The starting design was a nanobody directed at a bacterial transcriptional regulator of the ArsR family. Binding effects in this document, like the structures behind them, were predicted by computation and not measured.

Target: MAKALDPHCRAFQSAIDLLARPWTGLILGLLQGGPLRFSELEERAQGVGAKTLSARLKELEARDVVARHVEAGPPVRVRYALTPRGQAFEGVAAAIERWGRVLVAEEAGPRAKTR

Starting nanobody: QVQLQESGGGLVAAGGSLRLSCAASGNTDGIFWYGWYRQAPGKERELVASITSNGNTNYADSVKGRFTISRDNAKNTVYLAMASLKPEDTAVYYCAALSYTRGSSGGGRYQVYMYWGQGTQVTVSS

Modelled complex:
Amino acid sequence: MAKALDPHCRAFQSAIDLLARPWTGLILGLLQGGPLRFSELEERAQGVGAKTLSARLKELEARDVVARHVEAGPPVRVRYALTPRGQAFEGVAAAIERWGRVLVAEEAGPRAKTR
Amino acid sequence: QVQLQESGGGLVAAGGSLRLSCAASGNTDGIFWYGWYRQAPGKERELVASITSNGNTNYADSVKGRFTISRDNAKNTVYLAMASLKPEDTAVYYCAALSYTRGSSGGGRYQVYMYWGQGTQVTVSS
């Protein structure tokens, strides 16, 4: 029986598809610093808009990458946090940043920042 | 269930130093993030420093270079070393932690809980 893709190719493609959605990488990066309220995410991810942010957060929750935590009290507060699965993105983020520096081709010359 | 207990607060002169401690007890195996928050009178509680289980730290701009978060995994304790204290650092400081469990049904879905300590007062006199 011929297989179009092996399981490792599917896992790689699934991760790529998730990160290719606009704003997803930025949202994950912001949450690496800790739990944030929706308004804090919206403020820091300038230009995302509430509808798009909500949709991305729901997608990340469905993937068990982000958890939504409701804190009772006056006022009721909702915070979003990375799950342990979501925190595994840290190594991926570092690799993407390294590769991104290569892609912009601003050589590590006189104008580049040091290490 | 996790319990967090802060200690080390007090009155200190401007320019001085304090070290806050937060001891975690209970079911601590799932803790993967600690944070120090502070709340000054009339203000919202704000995150000032955090540390993940793999040692990554983050700081609010207002405390960078003056505050250092660290942890001792053997003691389930997180610390906030505060130096060059200013009157605007006056606040109640709260320790917070994120902990997870996994559902016994096998789906692998994380349940994430946030826990808070009671708070410790830091007062910086001018």

Residues are numbered sequentially along each chain, without an antibody numbering scheme. The nanobody's CDR1 lay against the target's G34, P35, T83, P84 and Q87, while CDR2 reached the target's G33 and E90. CDR3 covered the broadest area, from the target's E61 and D64 across A67, H69 and P35 to the stretch between A81 and R85. From the binder's framework, W116 hydrogen-bonded to the target's E71.

## Candidate 1: D29S and N56S

The binder's D29, in CDR1, had no lasting target contact, while N56, in CDR2, rested against the target's E90 and hydrogen-bonded to it. With serine at both positions, the design was predicted to bind better and became the running best.

S56 kept the hydrogen bond without the packing, and S29 stayed off the target. A small hydroxyl seemed sufficient for E90, but the contacts did not explain the gain, and neither change could be credited alone.

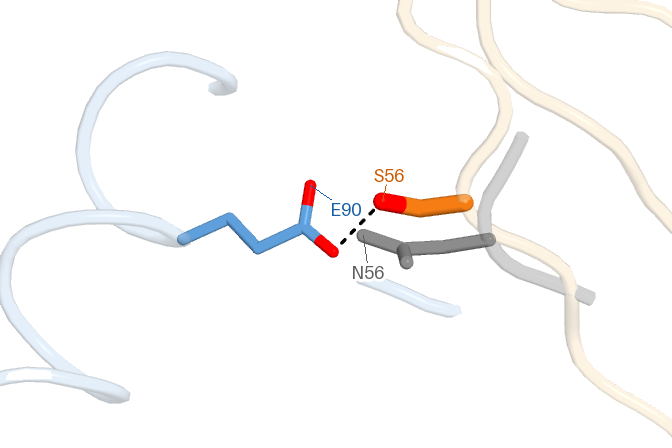
N56S beside the target's E90, with the old side chain in gray, the new one in orange and target residues in blue. The close-ups each come from a single predicted structure, whose polar contacts are dashed; some don't hold up in repeat predictions, and the text doesn't count them.

## Candidate 2: S50Q and R109K

S50, in CDR2, hydrogen-bonded to the backbone of the target's G33. R109, in CDR3, bonded to the backbone of the target's E61 and A62 and leaned on D64. The pair of changes was predicted to be harmless, with no gain, and was not kept.

Q50 reached the backbone of the target's Q32 and G34 instead, while K109 retained A62 and D64. Both sites still offered hydrogen-bond donors, which may have sufficed.

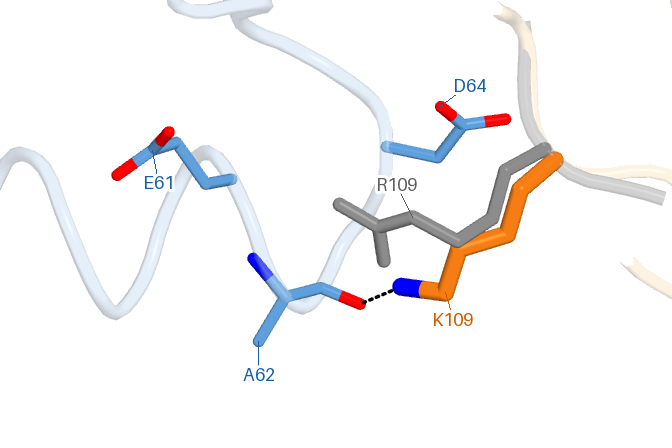
R109K with the target's E61, A62 and D64.

## Candidate 3: Y113T

Y113, in CDR3, only grazed the target's H69. Threonine there was inferior by the score.

T113 grazed H69 too, but the binder's R109 lost its packing on the target's D64, and Y110 lost its contact with P84 and its backbone bond to D64. The tyrosine may have supported the shape of CDR3.

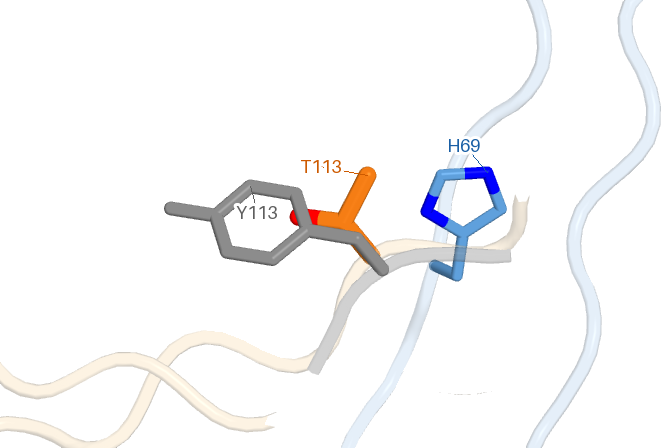
Y113T near the target's H69.

## Candidate 4: T52D and Y110K

T52, in CDR2, brushed the target's Q87 and E90. Y110, in CDR3, lay against the target's D64, T83, P84 and R85, and its backbone hydrogen-bonded to D64. The score hardly moved, so the running best stood.

K110 traded those contacts for a salt bridge to D64. D52 packed on Q87 but brought negative charge close to E90, while the binder's F32 and S53 gained hydrogen bonds to Q87. Gains and losses plausibly cancelled.

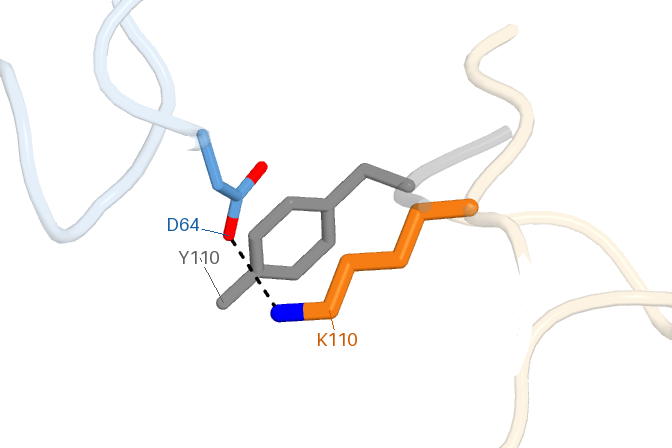
Y110K at the target's D64, with the old binder laid onto the new pose.

## Candidate 5: Y100A

Y100, in CDR3, rested on the target's P84. Trimming it to alanine was predicted to make little difference, and the tyrosine stayed.

A100 still touched P84, suggesting that the ring added little to this contact.

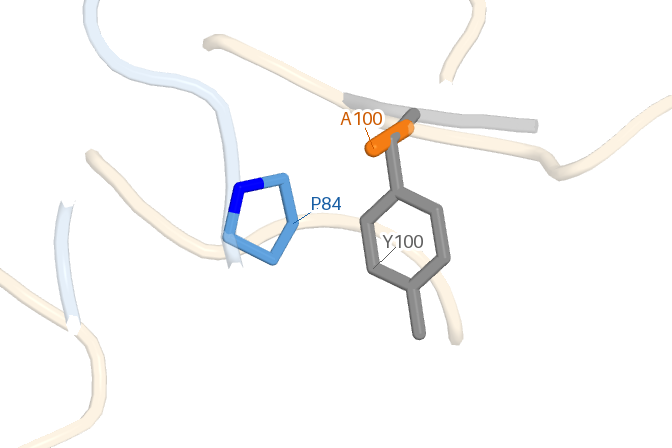
Y100A against the target's P84.

## Candidate 6: G108I

G108, in CDR3, made only glancing contact with the target's D64. With isoleucine, the design was predicted to bind far worse.

I108 found no steady partner, and the binder's Y110 lost its backbone bond to D64 and its packing on the target's T83 and P84. Glycine permits backbone angles that branched residues resist, so it probably let the loop seat Y110.

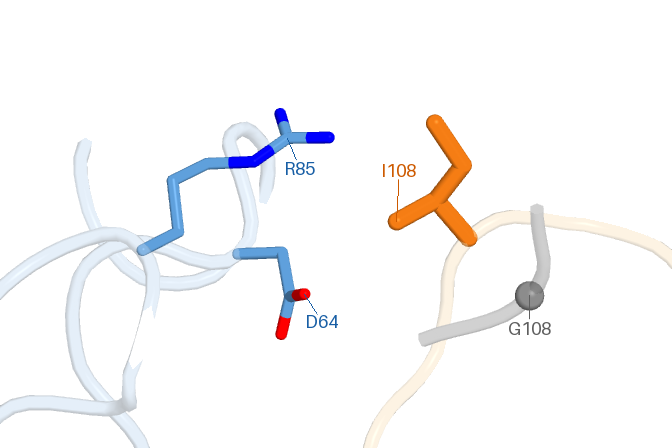
G108I near the target's D64 and R85.

## Candidate 7: F32V

The binder's F32, in CDR1, packed against the target's T83, P84 and Q87. Valine was predicted to be harmful.

V32 scarcely reached Q87, and the binder's V112 came away from T83. The smaller side chain was probably too short to cover the patch.

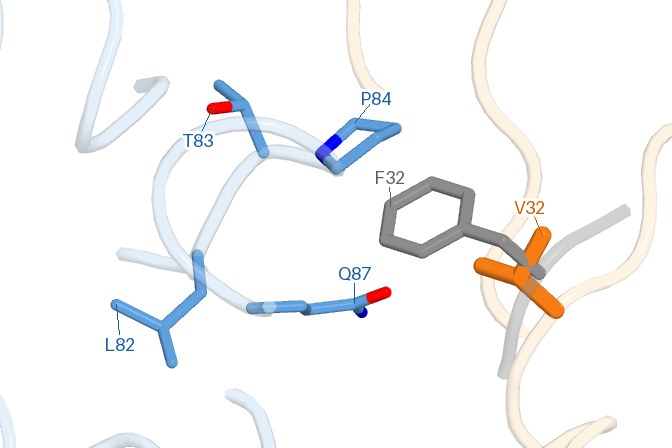
F32V with the target's L82, T83, P84 and Q87.

## Candidate 8: L98M

L98, near the base of CDR3, sat against the target's P35. The methionine version proved inferior by the score.

M98 touched both P35 and the target's A81, so lost contacts did not explain the result. Leucine's more compact, less flexible shape may have fitted better.

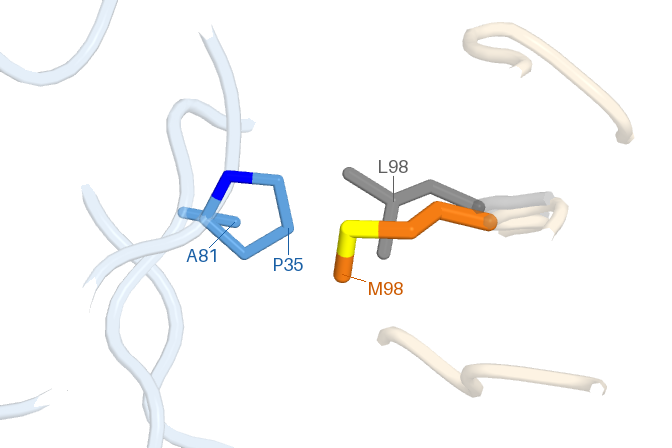
L98M beside the target's P35 and A81.

## Candidate 9: S50N and Y110M

These changes replaced S50, which bonded to the target's G33 backbone, and Y110, which spanned the target's D64 and T83 to R85. Predicted binding was worse.

N50 only skimmed the target's Q32 and G33, and M110 held no steady contact. The binder's Y100 gained a hydrogen bond to D64, apparently too little to offset two weakened sites.

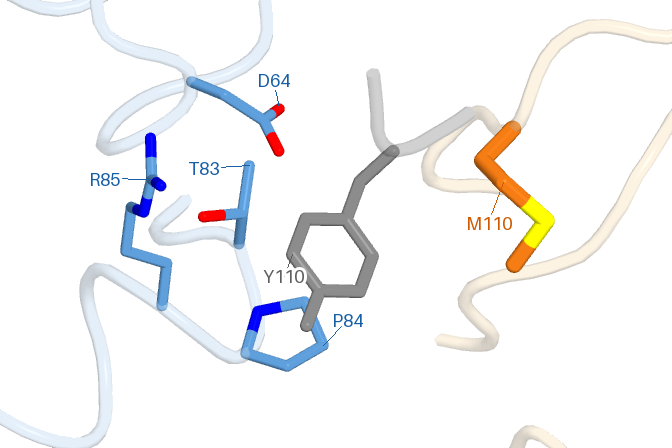
Y110M with the target's D64, T83, P84 and R85.

## Candidate 10: R109K

Here R109, which bonded to the target's E61 and A62 backbone and lay against D64, was changed alone. Lysine was predicted to be harmless but no improvement, and arginine was retained.

K109 kept the E61 bond and the D64 packing. Either long, positive side chain seemed to suit this acidic area.

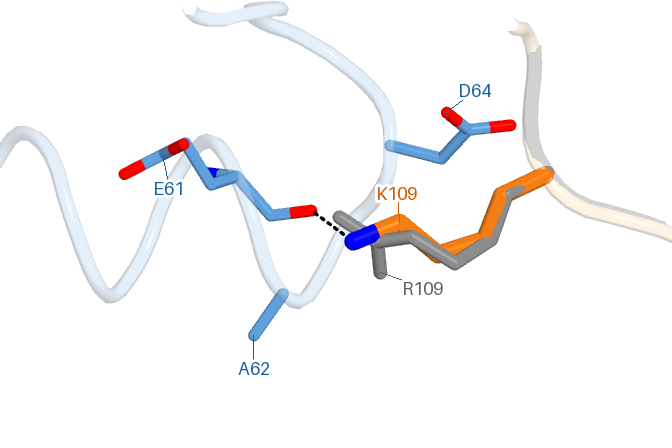
R109K alone, beside the target's E61, A62 and D64.

## Candidate 11: L98Y

The binder's L98, resting on the target's P35, became tyrosine. This was predicted to be very harmful.

Y98 touched P35 and the target's R79, but the binder's V112 lost the target's T83 and M114 lost P35. The ring probably crowded its neighbours out of place, which a new salt bridge from the binder's E44 to the target's R77 did not make up for.

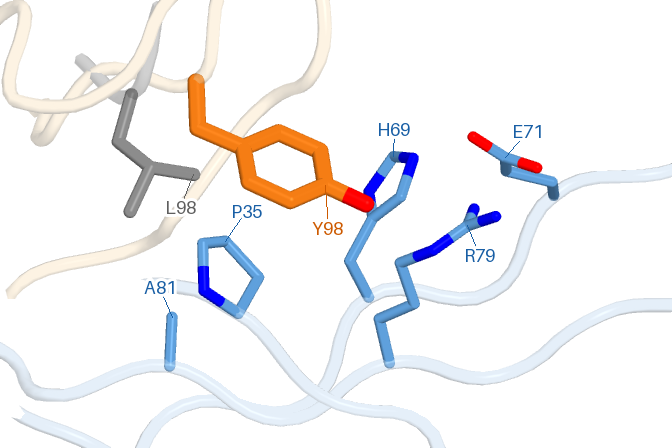
L98Y among the target's P35, H69, E71, R79 and A81.

## Candidate 12: N58L and Y110E

N58, in CDR2, lay on the target's G33, and Y110 covered the target's D64 and T83 to R85. The resulting design was far inferior by the score.

L58 still touched G33, but E110 had no stable contact, and the binder's R109, V112 and M114 each lost packing. Repulsion between glutamate and D64 was a likely contributor, although the leucine's share could not be separated.

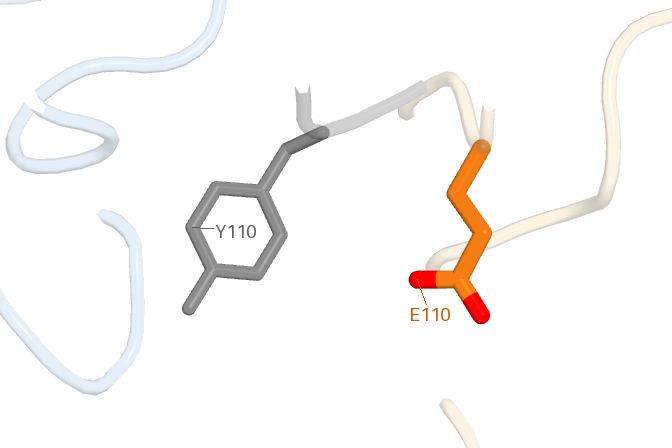
Y110E, with the old binder laid onto the new pose and no target residue close enough to draw.

## Candidate 13: T52Y and G108D

The binder's T52 lightly touched the target's Q87 and E90, as G108 did the target's D64. Together, the changes were predicted to make binding much worse.

The pose shifted. Y52 made extensive contacts, including hydrogen bonds to the backbone of the target's L31 and L82, but D108 had no steady partner and the binder's S56 lost the target's E90. Removing the glycine may again have been costly, though the bulky tyrosine could also have displaced the binder.

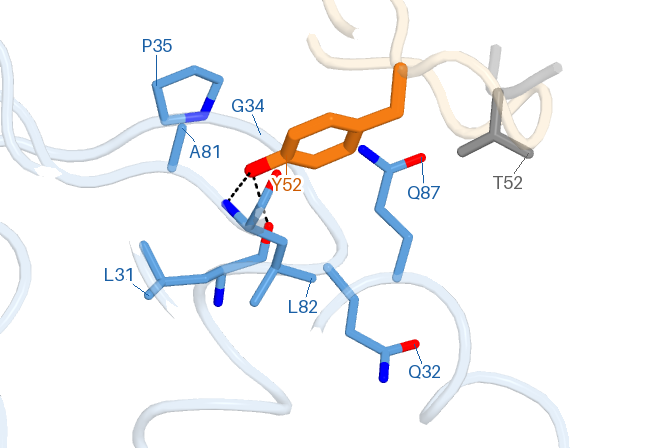
T52Y among the target's L31, Q32, G34, P35, A81, L82 and Q87.

## Candidate 14: S56R and Y110N

S56 hydrogen-bonded to the target's E90, and Y110 bridged the target's D64 and T83 to R85. The combination was predicted to bind worse than the running best.

R56 formed a salt bridge with E90 and a bond to the target's Q32 backbone. N110 bonded to and packed on D64 but left T83 to R85, a loss that may have outweighed the new charge pair.

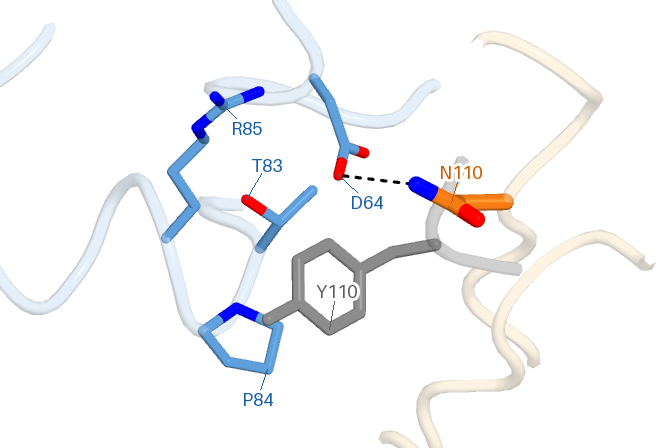
Y110N with the target's D64, T83, P84 and R85.

## Candidate 15: Y110N

This time Y110, with its contacts to the target's D64 and T83 to R85, was the only residue changed. Asparagine was inferior by the score.

N110 made just a hydrogen bond to D64, and the binder's R109 no longer packed there. This change could thus account for the previous decline by itself, probably because a short, neutral amide supplied neither a ring's coverage nor a positive charge.

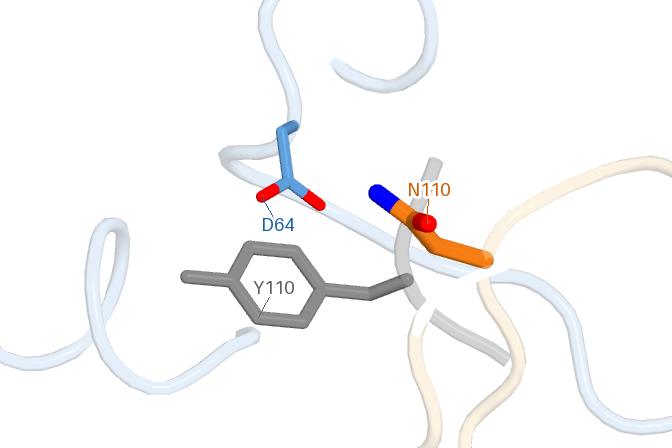
Y110N at the target's D64, with the old binder laid onto the new pose.

## Candidate 16: F32Y

The ring of the binder's F32 lay across the target's T83, P84 and Q87. Adding a hydroxyl was predicted to be helpful, and this design became the running best.

Y32 kept all that packing and hydrogen-bonded to the backbone of the target's L82. The binder's W33 and Y37 also gained bonds to the target backbone, at G33 and P35 respectively. The hydroxyl likely anchored a ring that already fitted.

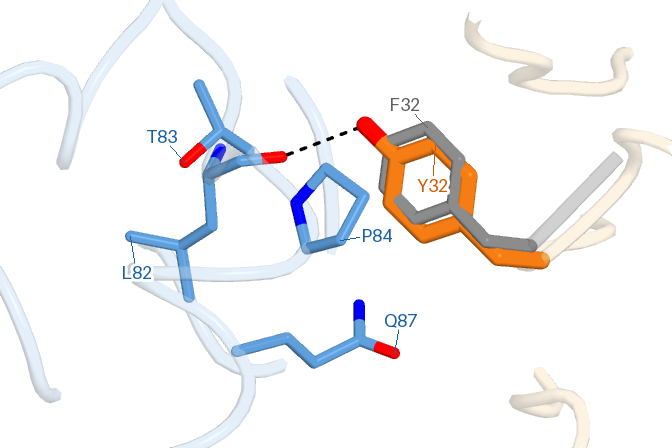
F32Y with the target's L82, T83, P84 and Q87.

## Candidate 17: L98I and R109K

In the running best, L98 touched the target's P35 and A81, and R109 engaged the target's E61, A62 and D64. The two changes were predicted to be harmful.

I98 lost A81, K109 lost A62, and the binder's Y37 lost its bond to P35. Since R109K had been neutral earlier, isoleucine's different branching was the likelier cause, though it was not tested alone.

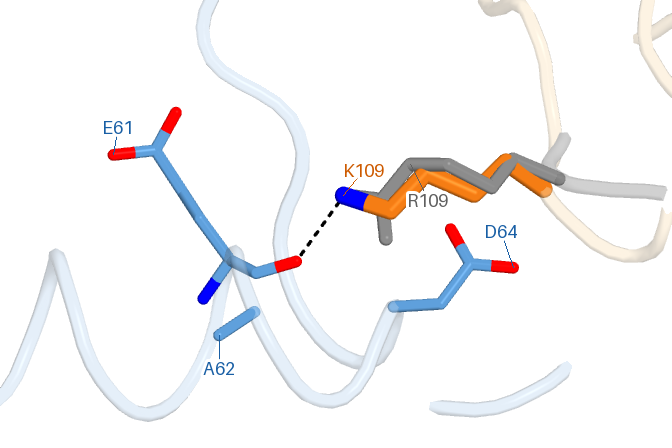
R109K near the target's E61, A62 and D64.

## Candidate 18: W33N and S50N

The binder's W33, in CDR1, covered the target's G33, G34 and P35, and both it and S50 bonded to the G33 backbone. With two asparagines, the design was predicted to bind worse.

N33 bonded to the target's Q87 instead, while N50 bonded to the target's Q32 backbone and touched G33. Glycines leave backbone exposed for a flat ring to lie on, so losing tryptophan plausibly mattered, but S50N may have contributed.

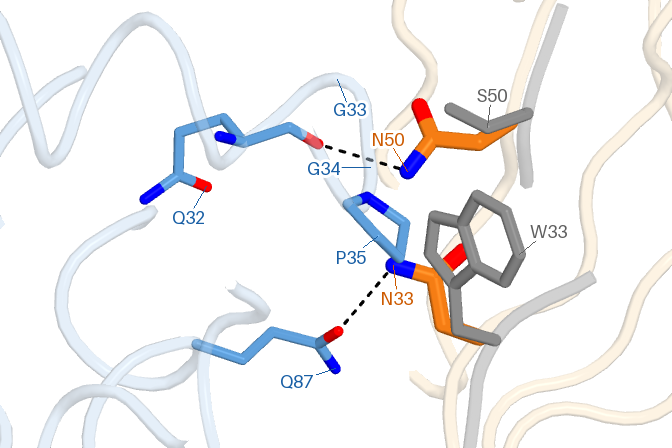
W33N and S50N with the target's Q32, G33, G34, P35 and Q87.

## The final design

Candidate 16 was the best overall, carrying D29S, N56S and F32Y. It was far superior to the start by the score, although confidence in its predicted interface was only moderate.

Final nanobody: QVQLQESGGGLVAAGGSLRLSCAASGNTSGIYWYGWYRQAPGKERELVASITSNGSTNYADSVKGRFTISRDNAKNTVYLAMASLKPEDTAVYYCAALSYTRGSSGGGRYQVYMYWGQGTQVTVSS

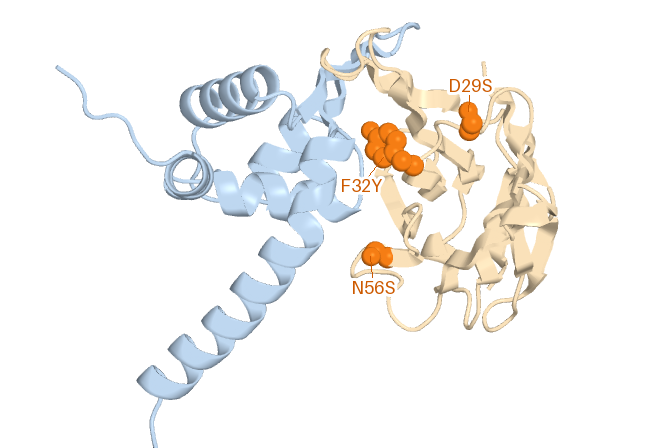
The final complex, with the target in pale blue, the binder in pale orange and side chains that differ from the start as orange spheres.

## What this target wanted

The predictions favored aromatic coverage backed by hydrogen bonds to the target's backbone. On the target's L82 to Q87 patch, binder position 32 did best as tyrosine. The target's G33 to P35 stretch was served by the binder's W33, S50 and a snug leucine at 98, while serine at binder position 56 sufficed for the target's E90.

Around the target's E61 to D64, the predictions favored arginine or lysine at binder position 109 and tyrosine at 110, where lysine was tolerated in one paired change. The binder's G108 and Y113 appeared to support that loop despite making little contact, whereas the ring of Y100 was dispensable.

They argued against shrinking binder position 32, reshaping or enlarging 98, replacing the glycine at 108, and putting a short neutral or acidic side chain at 110. Extra contacts at one site often failed to improve predicted binding when established contacts elsewhere were lost.